Q: The target is Peptidase S1 from Marivivens, with this sequence: MAMSTAASACPDYNQYGAEYRYSGSDLYSARQFSVVAGGDNNLQSCGFKNNSGYVMTAPDFSFDLYKMGGFDVEISVLSNCDAMLLVNDANANWYYDDDSNGQADPKIRISGSDGYLDVWVGTYNGEYCDATLYLETF

The starting minibinder has this sequence: QNARSSSELIAVRKMARRQGFSEEEVAMFSSAQLATGYEVYVEAHEKTEGEKGSLALVMQAFKATMQAFVEENKKKAKQ

Predicted complex (target, then binder):
């Protein structure tokens, strides 16, 4: 059976990741999630020309956030590999971070918004590796 | 929570696309319809806060509301 390679895709926030529901106050203490970082989709082939990494098509997580007014939300990843973080917020804005510039593991801090916060945990080199995602409000 | 910002209305568009409404259907929602959808979403979360499994109920209430607006918009398009 021939595999269709035309199915190469890009991160798609209309697909579901693992779903969780939190208010801003629920996240005062960081929540932790195990994840396998990686994916088959090269961000540079998807219009993210200054952002390197490989992610799944669907988000790894889809956080349904409510009562986020007055909070910032922070998303970070801990891993033993060159992980990167891609986020699409409730307003469909994209955010990216990696540690290629000698910084700590990926971290994104943005204003909290009610709605879906979709998160991909990828790898810089296209490998798969175990990672931990942290989600916390301030 | 009385004002409806453009960010809140944009968030409802993303929610609707996620619930399976087409781009064309979402484009037809008025600001008032989007604001109602946002309030349904917020109110459903408040009523179900802390309850296991209630995310599906939040999204069902939202989806039912937006589906009714799709039908209303279809009727207007036939006039």
């Amino acid at each position: 059976m021939a595999m269709s390679t035309a199915a190469s895709a890009c991160p798609d926030y209309n697909q579901y990741g693992a779903e969780y529901r939190y208010s801003g106050s629920d996240l005062y203490s960081a929540r932790q999630f195990s994840v396998v970082a990686g994916g088959d989709n090269n961000l540079q082939s998807c219009g993210f020309k200054n952002n390197s990494g490989y992610v799944m098509t669907a988000p790894d997580f889809s956080f349904d956030l409510y009562k986020m007014g007055g909070f910032d939300v922070e998303i970070s990843v801990l891993s033993n590999c060159d992980a990167m973080l891609l986020v699409n917020d409730a307003n469909a804005n994209w955010y990216y971070d990696d540690d290629s510039n000698g910084q700590a593991d990926p971290k994104i801090r943005i204003s909290g918004s009610d709605g879906y916060l979709d998160v991909w945990v990828g790898t810089y080199n296209g490998e798969y590796c175990d990672a931990t995602l942290y989600l916390e409000t301030f | 929570q009385n004002a409806r910002s453009s960010s809140e209305l944009i968030a409802v568009r993303k929610m609707a696309r996620r619930q399976g409404f087409s781009e064309e259907e979402v484009a037809m929602f008025s600001s008032a319809q989007l604001a109602t959808g946002y309030e349904v979403y917020v109110e459903a979360h408040e009523k179900t806060e802390g309850e296991k499994g209630s995310l599906a109920l939040v999204m069902q209430a939202f989806k039912a509301t937006m589906q009714a607006f799709v039908e209303e918009n279809k009727k207007k398009a036939k006039q």

A: Every structure and effect discussed here is predicted, and none comes from measurement.

Q: Binder Lys47, in helix 3, has no steady contact with the target. After K47L, does the binder bind more or less avidly?

A: Less avidly, the prediction suggests, so the starting design stays. Leucine makes no steady contact either. Binder Glu46 stops resting against target Lys67, but the contacts offer little other explanation.

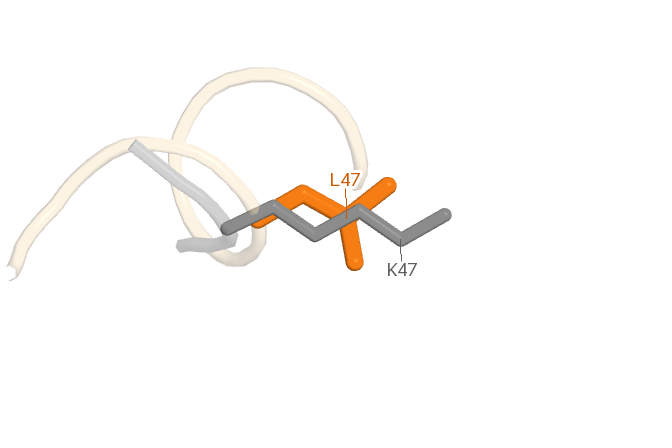
K47L, with the old side chain gray and the new one orange; target residues, blue in close-ups, are too distant to appear. Dashes in these pictures mark polar contacts in a single prediction; the text goes by what most predictions agree on, which may be fewer bonds.

Q: Binder Arg18, in helix 1, forms salt bridges with target Glu19 and Asp118, hydrogen-bonds to Ser62 and lies against Asn14, Tyr16 and Tyr116. What consequence does R18V have?

A: Predicted binding becomes far weaker, with no reliable bound arrangement. Valine is probably too short to replace those interactions, and nothing compensates.

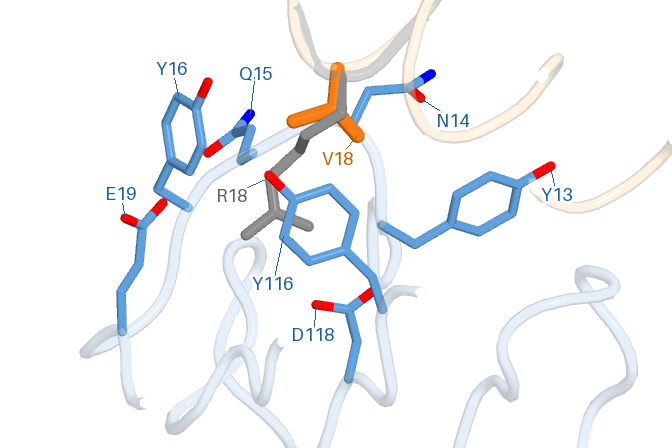
R18V laid onto the earlier design's pose, near target Tyr16, Glu19, Tyr116 and Asp118.

Q: Binder Ile10 touches target Asn91, while binder Tyr41 hydrogen-bonds to target Asp64 and the backbone of Leu65 and Gly115. Is the I10A/Y41W mutant a weaker or stronger partner?

A: Stronger, by prediction, and it becomes the best design so far. Alanine still touches target Asn91. Tryptophan gives up the hydrogen bonds but covers target Asp64, Leu65, Tyr66, Asp114 and Gly115. Its broader ring may help, though neither substitution is tested alone.

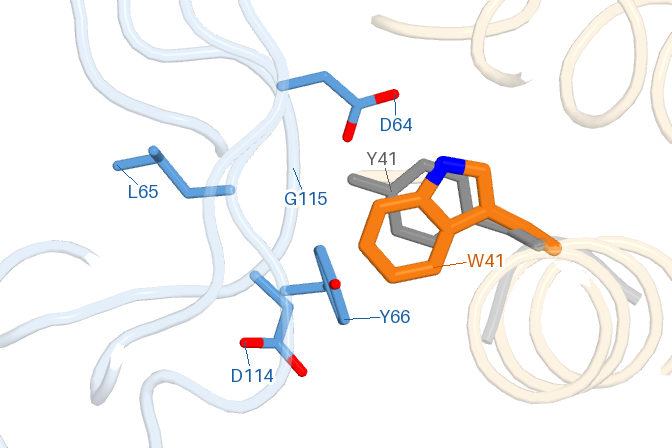
Y41W beside target Asp64, Leu65, Tyr66, Asp114 and Gly115.

Q: Binder Thr48 hydrogen-bonds to target Arg21 through both backbone and side chain, and binder Glu51 grazes that arginine. Would T48S/E51M bind any differently?

A: Yes, much more weakly in the model. Serine keeps only the side-chain bond, methionine finds no steady partner, and binder His45 loses its bond to target Arg21. A looser hold on that arginine may be responsible.

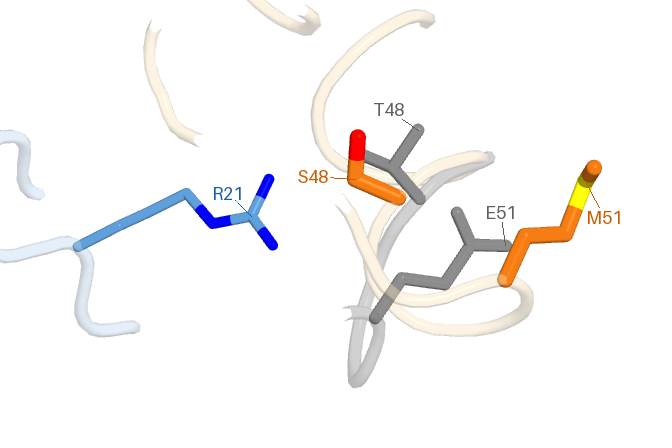
T48S/E51M beside target Arg21.

Q: Binder Ser7 brushes target Asn91, and binder Met59, in helix 4, rests on target Tyr116. After S7K/M59K, is binding more or less avid?

A: More avid, as computed, and both substitutions carry forward. Binder Lys7 lies against target Asn91 and bonds to it through its backbone. Binder Lys59 meets target Tyr16 and forms a salt bridge with target Glu19. Either lysine could account for the gain.

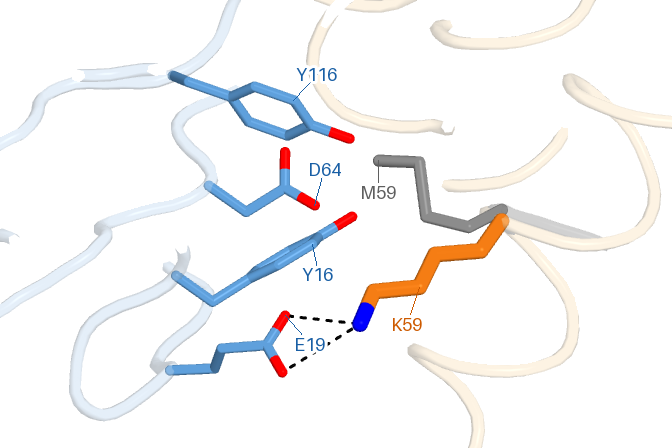
M59K among target Tyr16, Glu19, Asp64 and Tyr116.

Q: Binder Glu51, in a loop, only skims target Arg21. What does E51R do to binding?

A: Binding is predicted to weaken. The new arginine also just skims target Arg21, and binder His45 no longer nestles against target Asp64. Repulsion between the arginines is one possible cause.

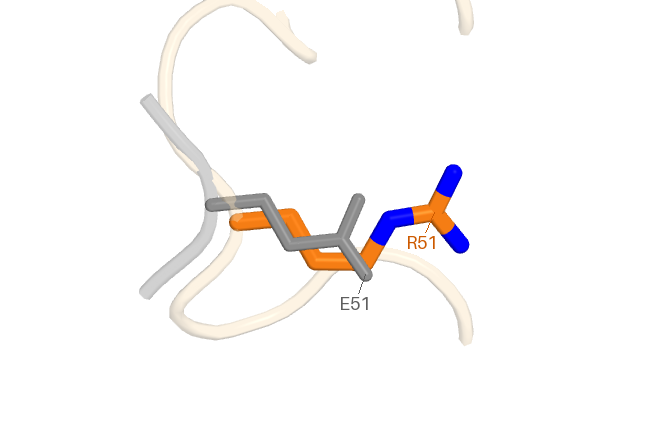
E51R, with no target residue near enough to draw.

Q: Binder Lys7 engages target Asn91, and binder Thr48 bonds to target Arg21. Is K7T/T48Y a weaker or stronger partner?

A: Far weaker, it appears from the model. Both new residues hardly reach those partners, and binder Glu49 loses its packing against target Tyr66. The lost hydrogen bonds probably matter, though the two effects cannot be separated.

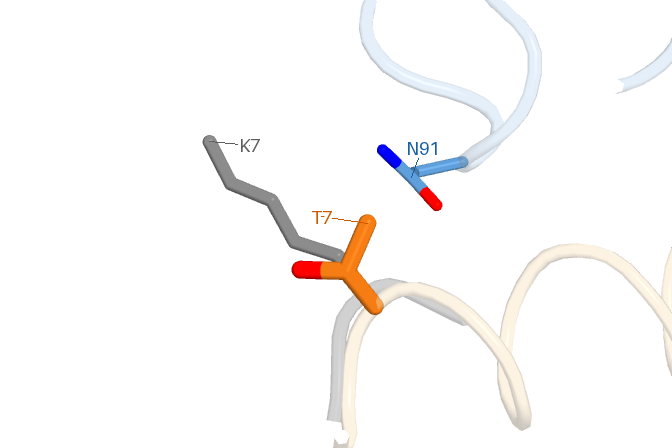
K7T beside target Asn91.

Q: Binder Lys14 pairs with target Asp118 and hydrogen-bonds to the backbone of Asn88, Asp89 and Tyr116; binder Arg17 grazes target Asn14. Would K14Q/R17E bind differently from the best design so far?

A: Yes, far more weakly by prediction, and no convincing complex emerges. Lysine's positive tip suits a carboxylate surrounded by backbone oxygens, which neutral glutamine probably cannot match. The added glutamate may also contribute.

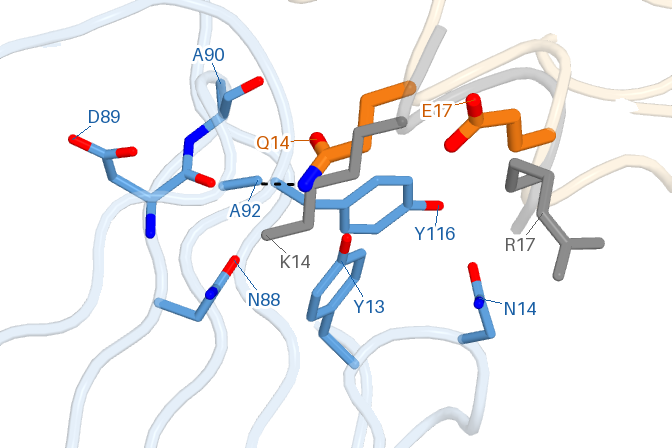
K14Q/R17E near target Tyr13, Asn14, Asn88, Asp89 and Tyr116.

Q: Binder Ala11 touches target Ala90, while binder Glu49, in the loop, lies against target Tyr66 and pairs with Lys67. After A11G/E49I, does the binder bind more or less avidly?

A: Much less avidly, according to the model, which cannot place it with confidence. Isoleucine cannot form the salt bridge, and glycine may loosen helix 1.

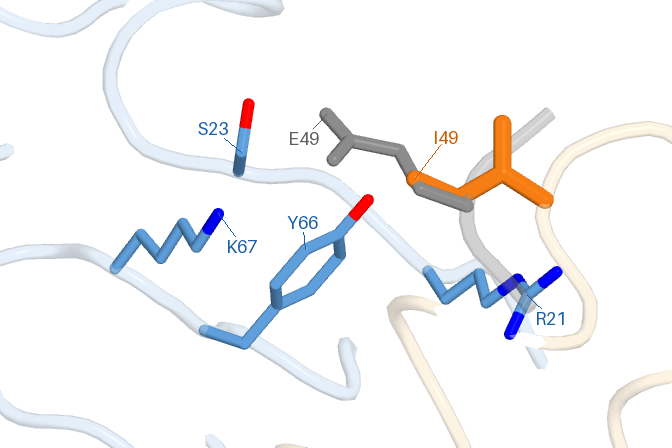
E49I near target Arg21, Ser23, Tyr66 and Lys67.

Q: Binder Glu46 hardly reaches target Lys67, the salt-bridge partner of binder Glu49. What consequence does E46K/E49D have?

A: Computed binding becomes far weaker. Aspartate keeps the bridge and adds a hydrogen bond to target Tyr66, while the new lysine has no steady contact. These contacts explain little, though repulsion from target Lys67 is conceivable.

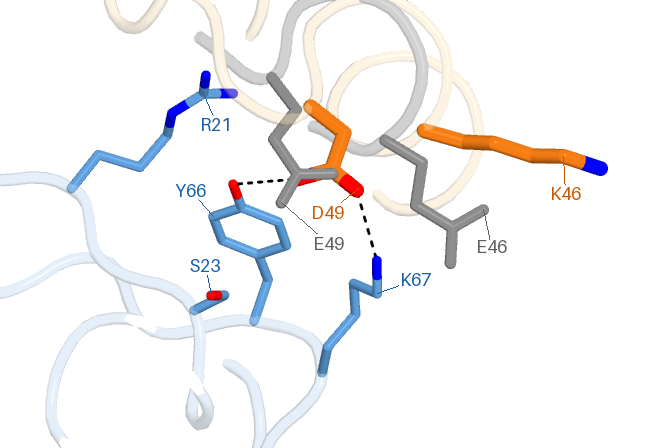
E46K/E49D near target Arg21, Ser23, Tyr66 and Lys67.

Q: Binder Gly50 and Glu51 both brush target Arg21. Is G50P/E51D a weaker or stronger partner?

A: Much weaker, the prediction indicates. Both positions stay peripheral, but binder Thr48 loses a bond to target Arg21, and binder Trp41 and His45 lose packing against target Asp64. Proline may distort the loop and shift the adjoining helix.

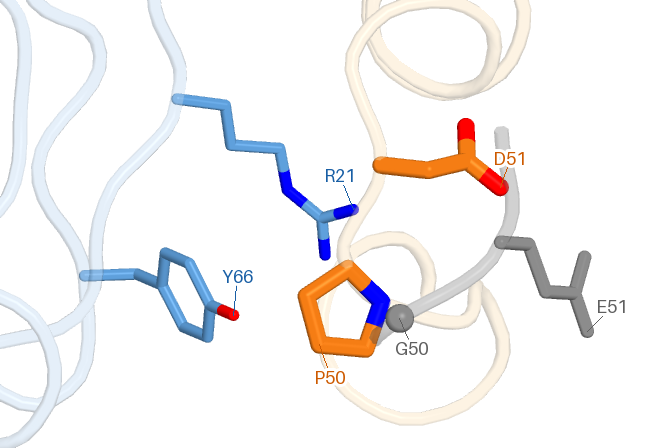
G50P/E51D near target Arg21 and Tyr66.

Q: Binder Arg18 bridges to target Asp118 and bonds to Ser62 and the Tyr13 backbone; binder Gly50 skims target Arg21. Would R18Y/G50A bind any differently?

A: Yes, it is expected to bind far more weakly. Tyrosine lies against target Tyr16, Ser62 and Tyr116 without the salt bridge, and alanine makes no steady contact. Binder Thr48 and Ser54 each lose a bond to target Arg21, although binder Gly53 gains one. Either site could be the cause.

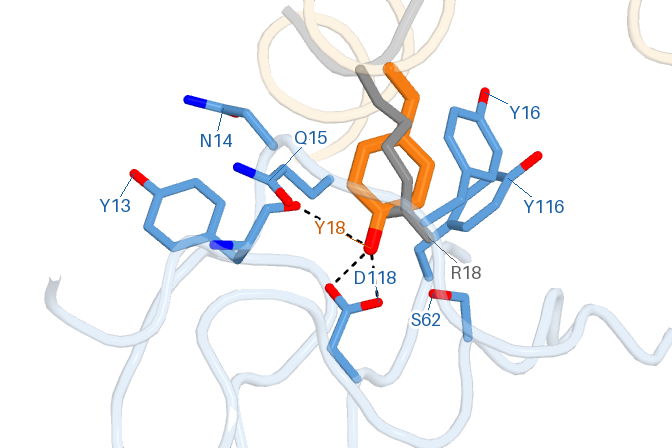
R18Y among target Tyr16, Ser62, Tyr116 and Asp118.

Q: Binder Gln19, in helix 1, hydrogen-bonds to target Tyr16 and Tyr116. After Q19E, is binding more or less avid?

A: More avid in the model, making this the best design so far. Both bonds remain, and a charged carboxylate may accept them from tyrosine hydroxyls better than an amide does.

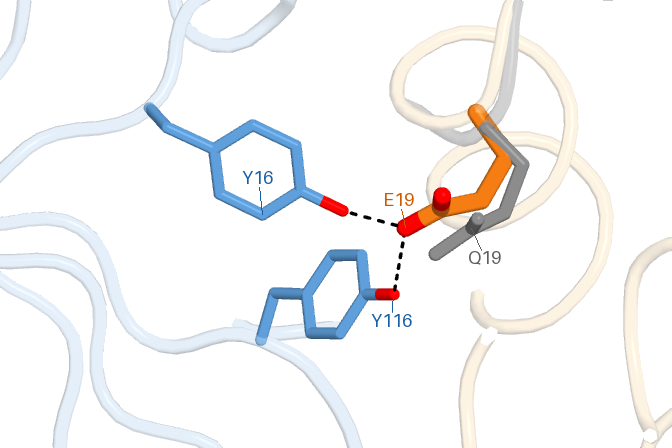
Q19E beside target Tyr16 and Tyr116.

Q: Binder Arg18 pairs with target Asp118 and lies along Asn14, Gln15, Tyr16 and Tyr116; binder Leu55 touches target Arg21 and Asp64. What does R18P/L55F do to binding?

A: Essentially nothing, by prediction, so neither substitution is kept. Proline retains the packing without the salt bridge, while phenylalanine spreads farther, onto target Glu19, Tyr20 and Tyr116. That extra surface may offset the lost charge.

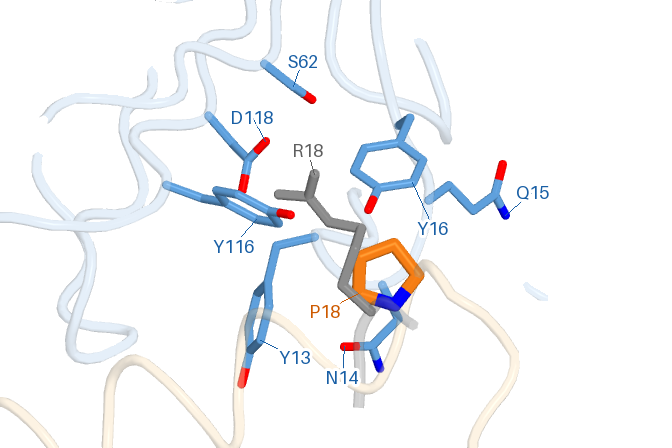
R18P among target Asn14, Gln15, Tyr16, Tyr116 and Asp118.

Q: Binder Lys59 rests on target Tyr16 and bridges to target Glu19. Is the K59L mutant a weaker or stronger partner?

A: Weaker, as modelled. Leucine only grazes target Tyr16 and Tyr116, and binder His45 and Ser54 lose bonds to target Arg21. This single substitution suggests that lysine's reach and charge are useful here.

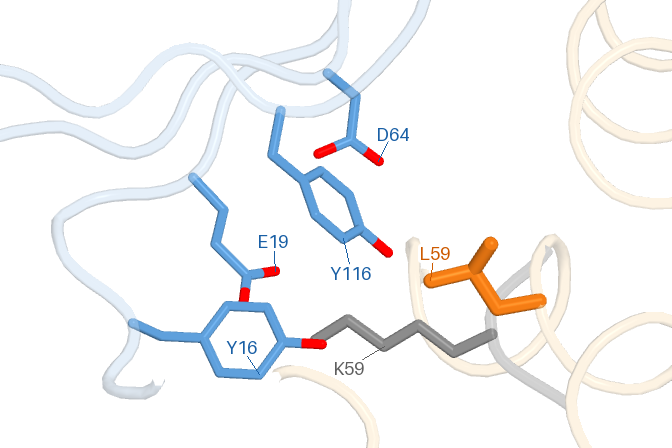
K59L near target Tyr16, Glu19, Asp64 and Tyr116.

Q: Binder Arg18 bridges to target Asp118, and binder Ser54, in helix 4, bonds to target Arg21. Would R18K/S54G bind differently from the best design so far?

A: Yes, more strongly by prediction, and both substitutions carry forward. Lysine keeps the bridge and adds a bond to the backbone of target Gln15. Glycine gives up serine's bond, while binder Trp41 gains one to target Asp64. Lysine may fit this site better, but its share is not isolated.

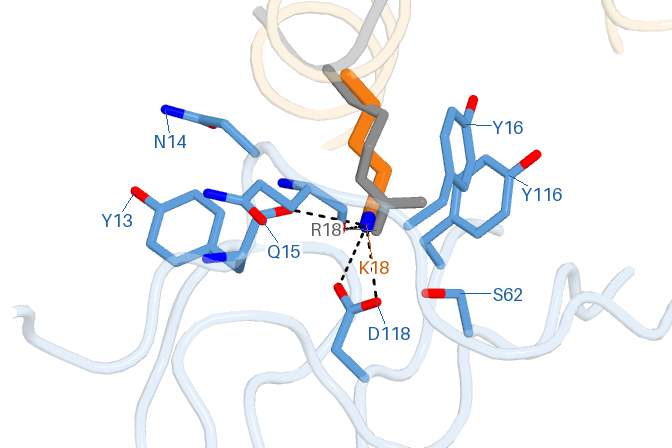
R18K among target Tyr13, Gln15, Tyr16, Tyr116 and Asp118.

Q: Binder Lys14 holds target Asp118 and nearby backbone oxygens, while binder Trp41 covers target Asp64, Tyr66, Asp114 and Gly115. After K14H/W41S, does the binder bind more or less avidly?

A: Far less avidly, the model suggests, with no dependable placement. Histidine probably lacks the reach and charge of lysine, and serine offers little of tryptophan's surface.

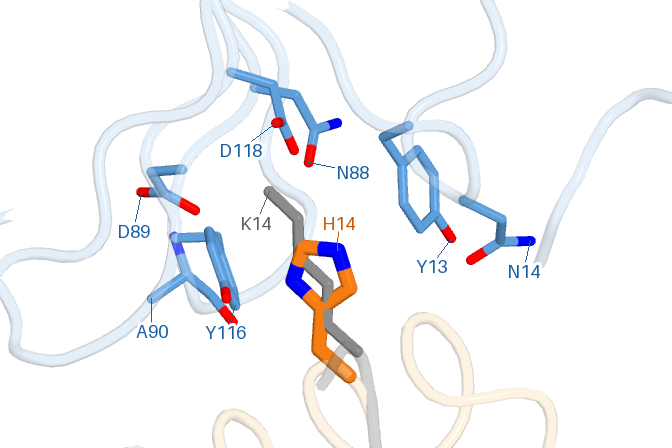
K14H near target Asn88, Asp89, Tyr116 and Asp118.

Q: Binder Ala10 touches target Asn91, and binder Glu19 bonds to target Tyr16. What consequence does A10G/E19Y have?

A: Predicted binding is about unchanged, and the mutant is not kept. Glycine scarcely reaches target Ala90 and Asn91, while tyrosine lies against target Tyr116 and bonds to it instead of Tyr16. Gains and losses may cancel.

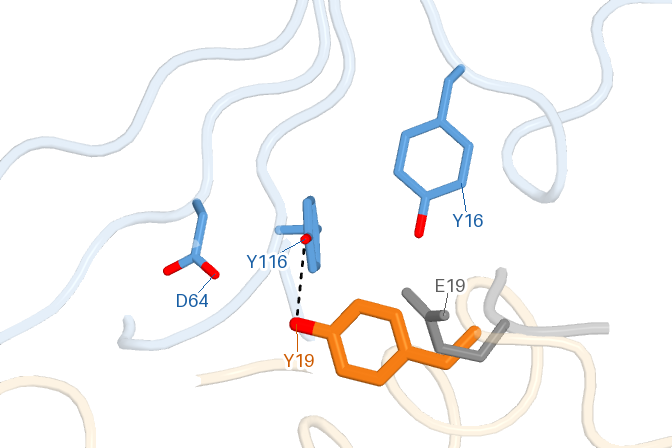
E19Y near target Tyr16, Asp64 and Tyr116.

Q: Binder Lys14 pairs with target Asp118, and binder His45 bonds to target Arg21 and Asp64 while touching Tyr66. Is K14M/H45R a weaker or stronger partner?

A: Far weaker by prediction, with no trustworthy bound structure. Methionine cannot supply lysine's polar bonds, and arginine may repel target Arg21. Either could be decisive.

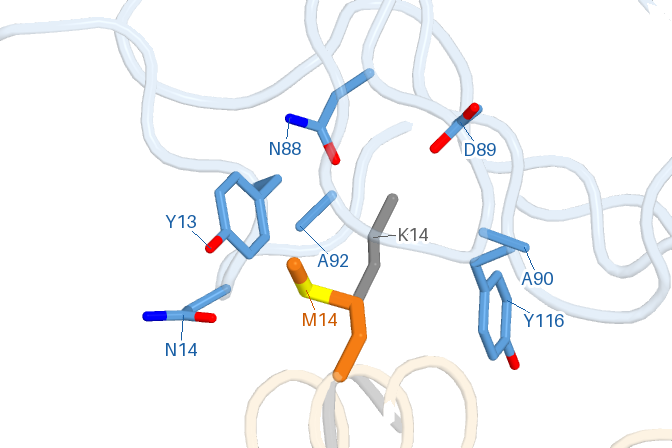
K14M laid onto the earlier design's pose, near target Tyr13, Asn88, Asp89 and Tyr116.

Q: Which design is best overall?

A: The one carrying S7K/I10A/R18K/Q19E/Y41W/S54G/M59K, which has a confidently modelled interface and is predicted to bind far better than the start.

Its sequence is: QNARSSKELAAVRKMARKEGFSEEEVAMFSSAQLATGYEVWVEAHEKTEGEKGGLALVKQAFKATMQAFVEENKKKAKQ

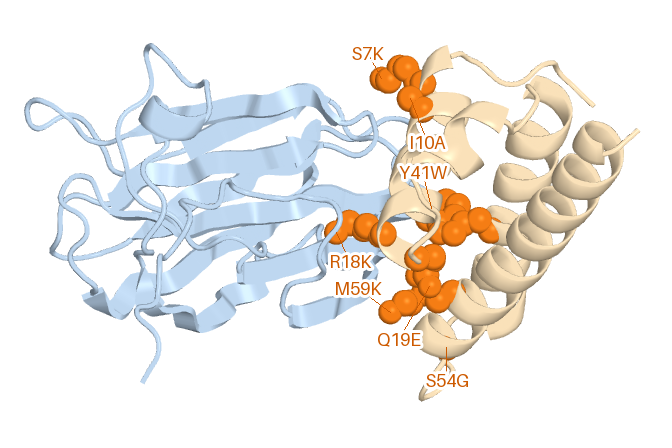
The final complex, with the target pale blue, the binder pale orange and side chains that differ from the start as orange spheres.

Q: What does this target want from a binder?

A: In binder helix 1, the predictions favor lysines at 14 and 18, reaching target Asp118 and nearby backbone oxygens, and glutamate at 19, bonding to target Tyr16. In helix 4, they favor lysine at 59 opposite target Glu19, with a hydrophobic side chain at 55.

Along helix 3 and its loop, they favor a broad aromatic at 41, histidine at 45, threonine at 48 and glutamate at 49, which together engage target Arg21, Asp64, Tyr66 and Lys67.

They disfavor replacing binder Lys14, removing the charge at 18 without added packing elsewhere, placing positive charge at 46 or 51, and disturbing the loop around binder Gly50. Many of these preferences rest on paired substitutions, so the individual contributions remain inferences.